# Designing a nanobody against an Alteromonadales sugar-binding protein

The target is a sugar-binding protein from Alteromonadales, or possibly one domain of it: MTLCCLLACLSVNAYEAPWAAQAPTIDGIASEAVWSKAPWHLLDQLIDGTQPSPDDFSGRFKVLWDEKQLYLLAEISDDILIDRYAGPLHRYWDDDCLEVFIDEDRSGGDHQYNFNAFAYHVALDNQVVDIAPPLSFGSDTGKTNFVLLNQHITSVWKRDETVPNKVIWELAIHVYDDSFTLSPTDTKTNRPVKLFQGKKVGFMLAYCDNDGSESREHFMGSHAIEPINGNKNLGYITADVFGELHLIK

The starting nanobody, numbered sequentially along its chain: QVQLQESGGGLVQPGGSLRLSCAASGSNVALSPFGWYRQAPGKQREQVATILFRGSTKYADSVKGRFTISRDNAKNTVYLQMNSLKPEDTAVYYCNAVQGSHFRHPEESWGQGTQVTVSS

Computed backbone of the complex, before any changes:
Amino acid sequence: MTLCCLLACLSVNAYEAPWAAQAPTIDGIASEAVWSKAPWHLLDQLIDGTQPSPDDFSGRFKVLWDEKQLYLLAEISDDILIDRYAGPLHRYWDDDCLEVFIDEDRSGGDHQYNFNAFAYHVALDNQVVDIAPPLSFGSDTGKTNFVLLNQHITSVWKRDETVPNKVIWELAIHVYDDSFTLSPTDTKTNRPVKLFQGKKVGFMLAYCDNDGSESREHFMGSHAIEPINGNKNLGYITADVFGELHLIK
Amino acid sequence: QVQLQESGGGLVQPGGSLRLSCAASGSNVALSPFGWYRQAPGKQREQVATILFRGSTKYADSVKGRFTISRDNAKNTVYLQMNSLKPEDTAVYYCNAVQGSHFRHPEESWGQGTQVTVSS
Repeated sequence: MTLCCLLACLSVNAYEAPWAAQAPTIDGIASEAVWSKAPWHLLDQLIDGTQPSPDDFSGRFKVLWDEKQLYLLAEISDDILIDRYAGPLHRYWDDDCLEVFIDEDRSGGDHQYNFNAFAYHVALDNQVVDIAPPLSFGSDTGKTNFVLLNQHITSVWKRDETVPNKVIWELAIHVYDDSFTLSPTDTKTNRPVKLFQGKKVGFMLAYCDNDGSESREHFMGSHAIEPINGNKNLGYITADVFGELHLIK
Repeated sequence: QVQLQESGGGLVQPGGSLRLSCAASGSNVALSPFGWYRQAPGKQREQVATILFRGSTKYADSVKGRFTISRDNAKNTVYLQMNSLKPEDTAVYYCNAVQGSHFRHPEESWGQGTQVTVSS
């Protein structure tokens, strides 16, 4: 009633990720048994670009966890997949991709040019890219900041053999906290966080559908974002707009 | 398209203070990272301070503890408070804003610059 409405307004958008009793194989082939207990979540929130028709795009995903990592299954229906550029550090923003947003401790705040949170670009060649902080203050801002983070996410996708234009995309995601650095001092630096029952992680998923023209370019996400000055493309700027994973057994 | 206009430069004695302002206009400018840079005669432009959307800051070692960057998002204005000024702080100071999206490489916008001269 009135109390329930107030609580709902304060705490919406949590995804309850079930425990993976058996780790799913990341091979682009979703078995029903591995994923059956996880609920679907839609990628139905327009973040940027033009709202696609359902015939042009639809997407949904599931998340599981164990102590080692998160597991994500995305089903994407997309009438055109575009991968125009060699190399993951070239114009990666012009390719279709999954964008995975992770804030390990739900701290929120700025993460542009730092690792307080991560905005991973997972490309069709299964490479993982993020904008990284400069190695030293005074380094060129925004130019040399794209880095491969393939140790963070394992990605495999395949086209479905029976349903036209459907892609099965599976990820295994190691969760890193803000101590991650491009210049580790020993072998104990840069270890993923051990996950546990009841942990809450800032999280958002999106899909960038790029057909090579701006008229069909769109960025569809898992969570509604309150715009700032008409702009909803805020995930790469601030973790304040992330949703939440709640790890449950 | 972001437009930036600096002000507040001038002549000041060593040990003095100045406050630079950068008035910004354009779409989504309140979300942009801003920076202050300076260029002394015969030298390369160097980054002095950076401030992000939620107020996270970084400073060059040469100005830490003396300079403070801040922003007023309601006025779309970024400030550089410069205290304990030294002759080596003499330079043209430039405001910079970085705009981008996941679809495009980040783009920088620059102001025209404002002169700061520290001499007796």

All structures here are models, and all binding effects are predicted from them rather than measured.

## 1. P33S and F53L

Together, P33S in CDR1 and F53L in CDR2 are computed to be strongly unfavorable. In the baseline, P33 rests against target Q112 and Y113, while F53 covers target I228, I237 and T238 and hydrogen-bonds through its backbone to target D110. The variant cannot be placed reliably. Either lost ring could be responsible.

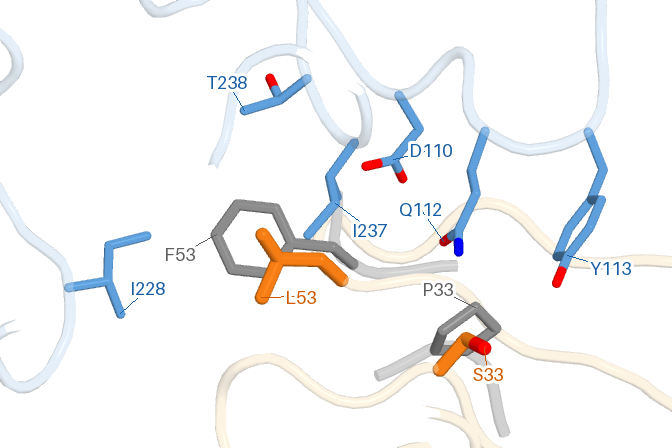
F53L and P33S near target D110, Y113, I228 and I237, with old side chains gray, new ones orange and target residues blue. Throughout, dashed lines are the polar contacts of just the one model drawn; some don't hold up in repeat predictions, and the text doesn't count them.

## 2. P106Y

P106Y in CDR3 is computed to be neutral. Proline only grazes target F146, whereas tyrosine lies against target I131, T144 and F146 and hydrogen-bonds to target Y113. The added contacts bring no clear gain, so the baseline stands.

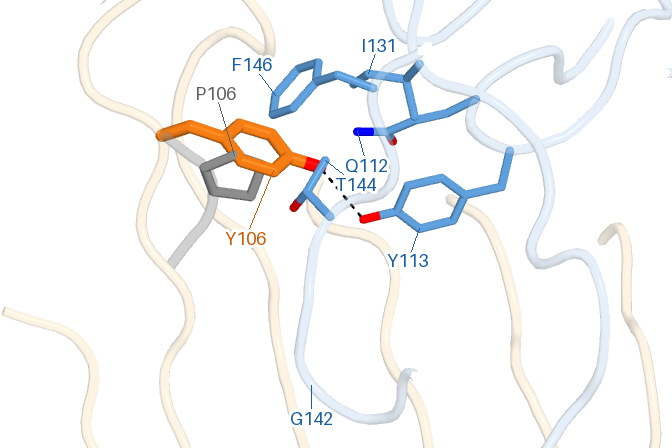
P106Y near target Y113, I131, T144 and F146.

## 3. L31R and P33N

The CDR1 pair L31R and P33N is computed to be highly unfavorable. L31 normally nestles among target I228, N231, L234 and I237, but the variant has no dependable binding geometry. A charge probably suits this largely hydrophobic patch poorly, although losing P33 may also matter.

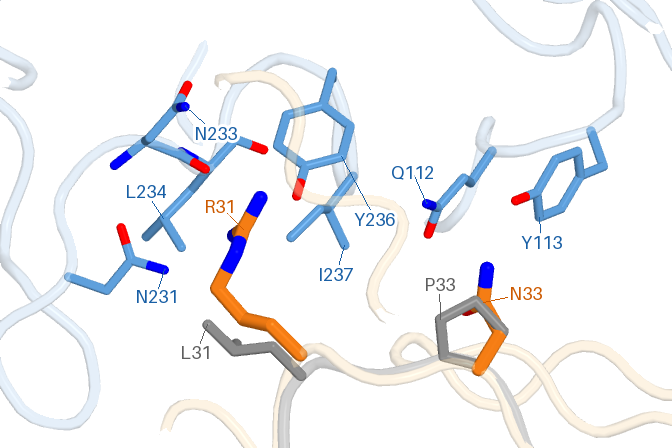
L31R and P33N, laid onto the baseline pose, near target Q112, Y113, L234 and I237.

## 4. R54L, G100L and R104G

Combining R54L in CDR2 with G100L and R104G in CDR3 is computed to be neutral. L54 keeps arginine's contacts with target G109 and D110 but loses the salt bridge to target D240. L100 trades a backbone hydrogen bond to target Y236 for contact with target Q112, and position 104 stays peripheral. Gains and losses may cancel, and nothing is carried forward.

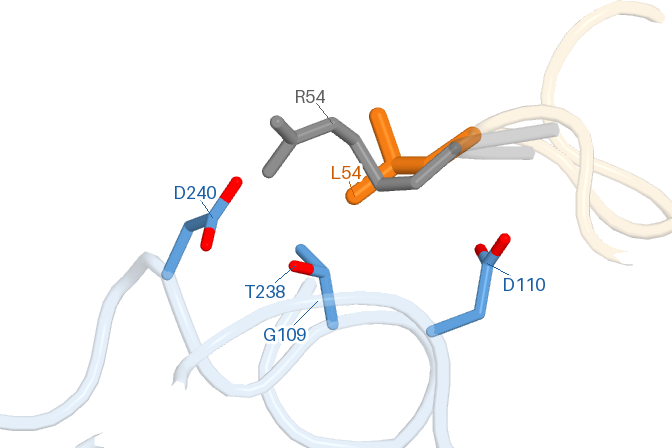
R54L near target G109, D110 and D240.

## 5. S56T

S56T in CDR2 is computed to be favorable and gives a new baseline. Like serine, threonine hydrogen-bonds to target D110 through both backbone and side chain. Its branched shape may steady this arrangement, though the unchanged local contacts do not explain the gain. Elsewhere, binder Y37 meets target T141, and binder H102 reaches target E99 and A119.

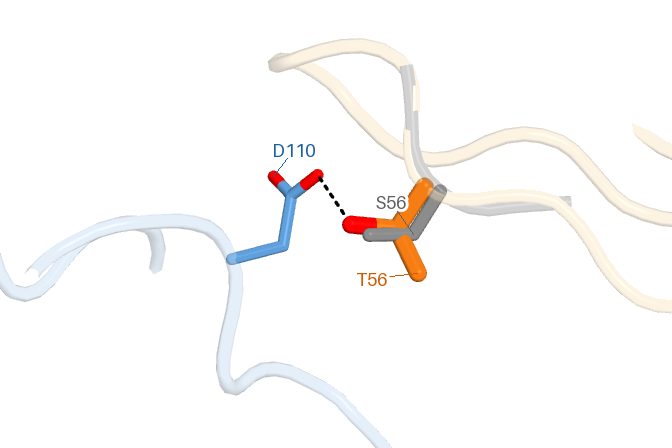
S56T beside target D110.

## 6. T50I and G100A

With T50I in CDR2 and G100A in CDR3, the variant is computed to be unfavorable and is discarded. I50 makes fuller contact with target F137. A100 touches target Y236 but lacks glycine's backbone hydrogen bond to it. That bond also disappears in the neutral variant 4, so its loss alone is an uncertain explanation.

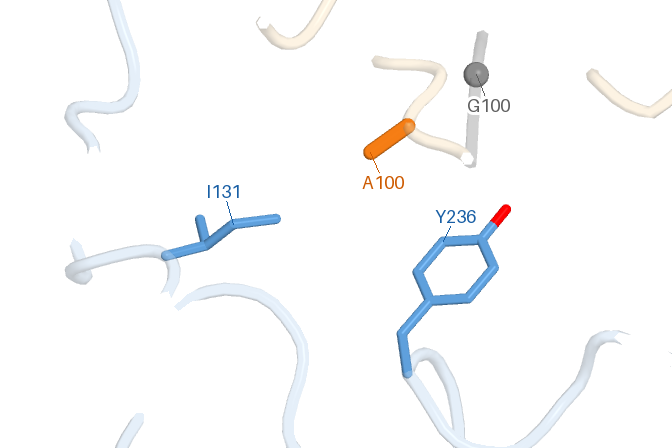
G100A near target I131 and Y236.

## 7. E108L

On its own, E108L in CDR3 is computed to be strongly unfavorable. The baseline glutamate lies against target G142 and hydrogen-bonds to the backbone of target K143. Leucine cannot make that bond, which may be why modelling finds no convincing complex.

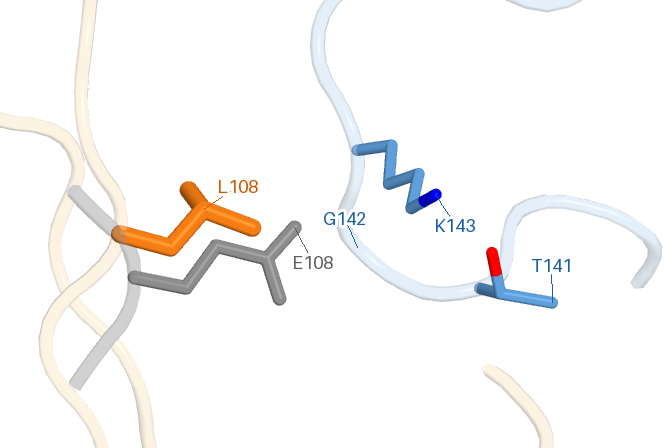
E108L near target T141, G142 and K143.

## 8. R54Y and R104T

R54Y with R104T is computed to be very unfavorable, leaving the binding mode unresolved. R54 forms a salt bridge with target D240, while R104 has no consistent partner. Since variant 4 tolerates losing both arginines, tyrosine's rigid bulk is a plausible cause, but threonine cannot be excluded.

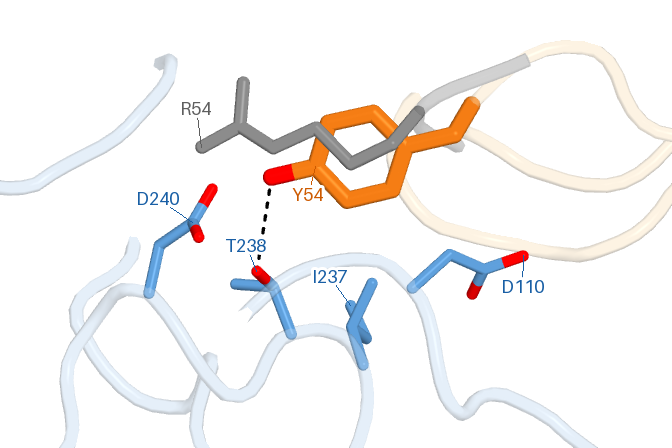
R54Y near target D110, I237, T238 and D240.

## 9. K58Y and S101D

The pairing of K58Y in CDR2 and S101D in CDR3 is computed to be favorable, and both changes enter the baseline. Y58 preserves contact with target F137 and adds a hydrogen bond to target N114. D101 stays against target Y236, gaining a salt bridge to target R216 and a hydrogen bond to target N233. These polar interactions may outweigh its closeness to the like-charged target E99.

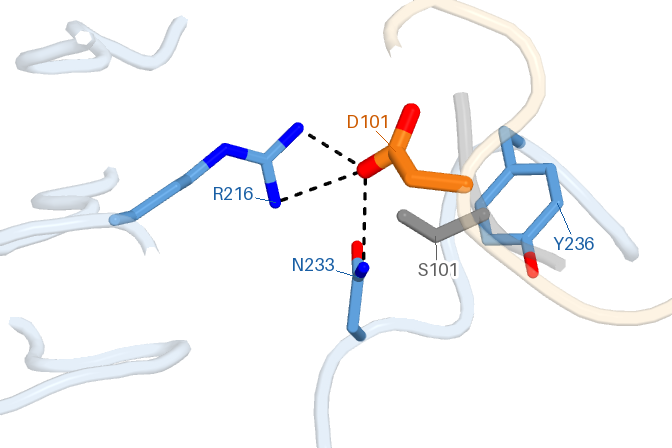
S101D near target R216, N233 and Y236.

## 10. H102R

For H102R in CDR3, the effect is computed to be neutral. Arginine retains histidine's contacts with target I131 and Y236, adding a salt bridge to target D130 and a hydrogen bond to the backbone of target A119. The cost of shedding water from a charged group may offset these gains. The baseline keeps histidine.

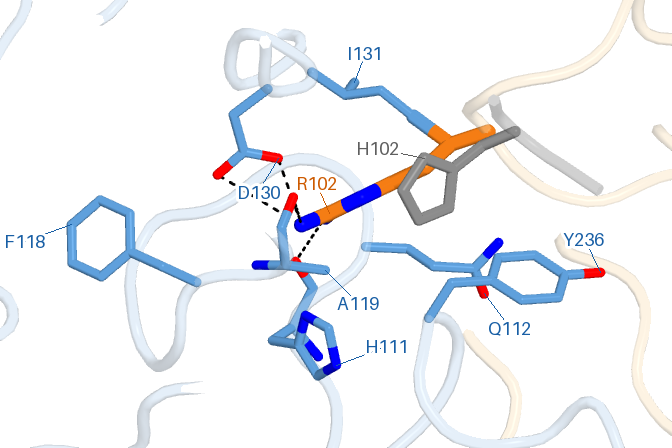
H102R near target A119, D130, I131 and Y236.

## 11. A30V and R54K

A30V in CDR1 together with R54K is computed to be favorable, and this variant becomes the baseline. Alanine has no steady partner, while valine brushes target I228 and N229. K54 maintains the backbone bond to target D110 and the salt bridge to target D240, and also contacts target G109. Either change could supply the benefit.

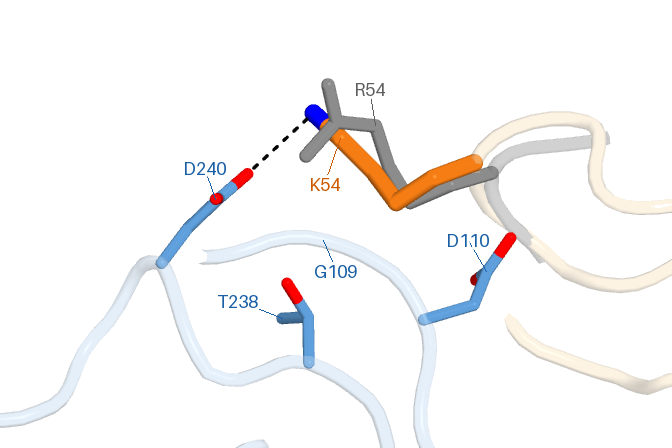
R54K near target G109, D110 and D240.

## 12. L31D and H102L

Introducing L31D and H102L is computed to be strongly unfavorable, and no trustworthy pose emerges. Aspartate brings a charge to the hydrophobic patch around target I228, L234 and I237, echoing variant 3. However, the simultaneous loss of histidine beside target I131 and Y236 prevents a firm attribution.

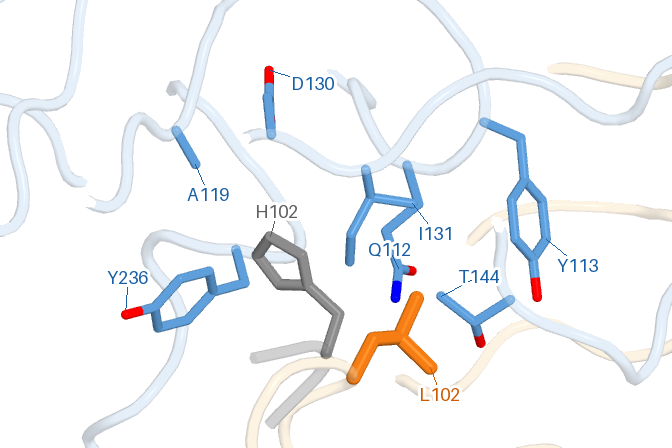
H102L near target A119, D130, I131 and Y236.

## 13. Y58Q and R104V

Y58Q plus R104V is computed to be neutral, leaving the baseline in place. Q58 still touches target F137 but loses the hydrogen bond to target N114. V104 removes a positive charge near target R216 and only skims target F146. Relief of repulsion might balance the lost bond, or both effects might be small.

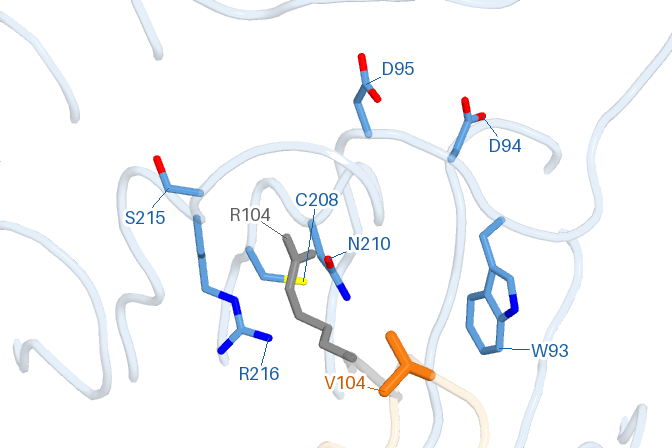
R104V near target W93, N210 and R216.

## 14. R104Y

R104Y alone is also computed to be neutral and is not retained. Tyrosine replaces the like-charge encounter with packing against target W93 and R216, and binder F103 and H105 also reach target W93. Neither removing the charge nor adding aromatic contact seems sufficient here.

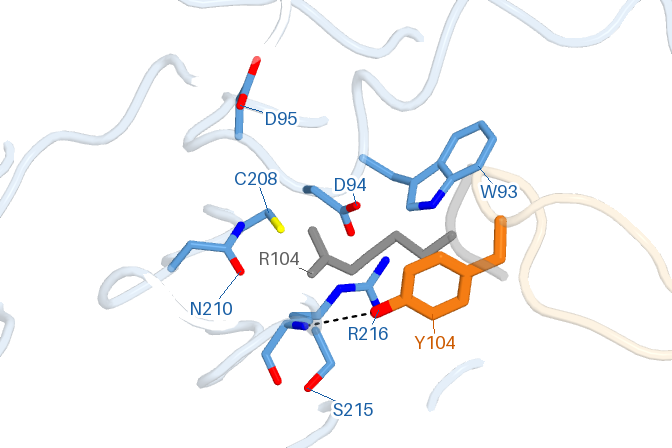
R104Y near target W93 and R216.

## 15. H102R, R104G and P106Y

Made together in CDR3, H102R, R104G and P106Y are computed to be favorable, and all are kept. The pose shifts. R102 leaves behind histidine's contact with target I131, forms salt bridges with target D48 and E99, and lies against target F219 and Y236. G104 removes the charge near target R216, and Y106 settles against target K143 and N145. Meanwhile, binder D101 loses its salt bridge, and binder L31 and P33 lose contact with target N231 and Q112, respectively.

H102R and P106Y are each neutral alone on earlier baselines. Glycine's flexibility may let them find better partners, but no variant isolates that effect.

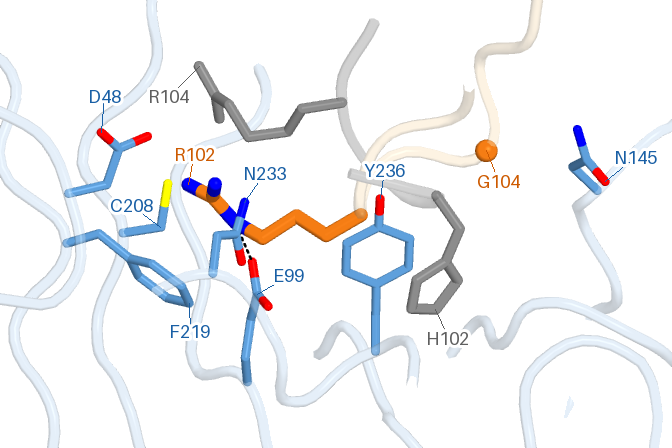
H102R and R104G near target D48, E99, F219 and Y236.

## The final design and what the target wants

Variant 15 is the best overall, with a confidently modelled interface and a large predicted improvement over the start. It carries A30V, R54K, S56T, K58Y, S101D, H102R, R104G and P106Y.

Its sequence is: QVQLQESGGGLVQPGGSLRLSCAASGSNVVLSPFGWYRQAPGKQREQVATILFKGTTYYADSVKGRFTISRDNAKNTVYLQMNSLKPEDTAVYYCNAVQGDRFGHYEESWGQGTQVTVSS

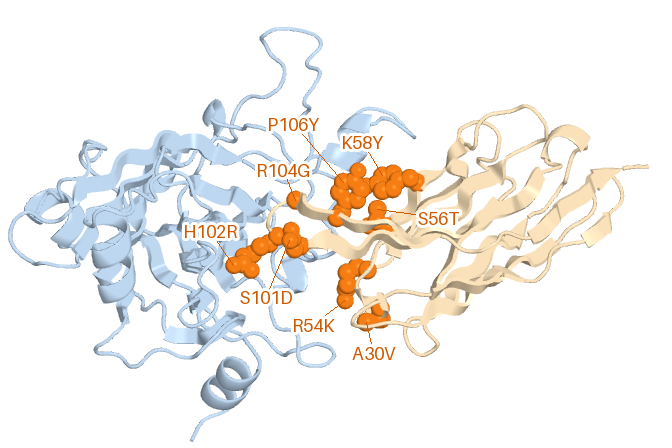
The final complex, with the target pale blue, the binder pale orange and side chains that differ from the start as orange spheres.

The predictions favor a CDR2 whose backbone at positions 53 to 56 hydrogen-bonds to target D110, supported by threonine at 56. Lysine at 54 pairs with target D240, and tyrosine at 58 bonds to target N114, although neither interaction appears essential. Hydrophobic binder residues L31 and F53 cover the patch around target I228 and I237, while P33 rests on target Y113.

In CDR3, they favor glycine at 100 for its backbone bond to target Y236, and arginine at 102 facing target D48 and E99, combined with glycine at 104 and tyrosine at 106. Binder F103 adds an aromatic contact with target H121.

The clearest single change to avoid is leucine at 108, even though the glutamate there is not among the final model's main contacts. Paired changes also argue against charge at 31, replacing P33 or F53, and tyrosine at 54. Extra contacts alone often bring no predicted gain, so each change is best judged together with its neighbors.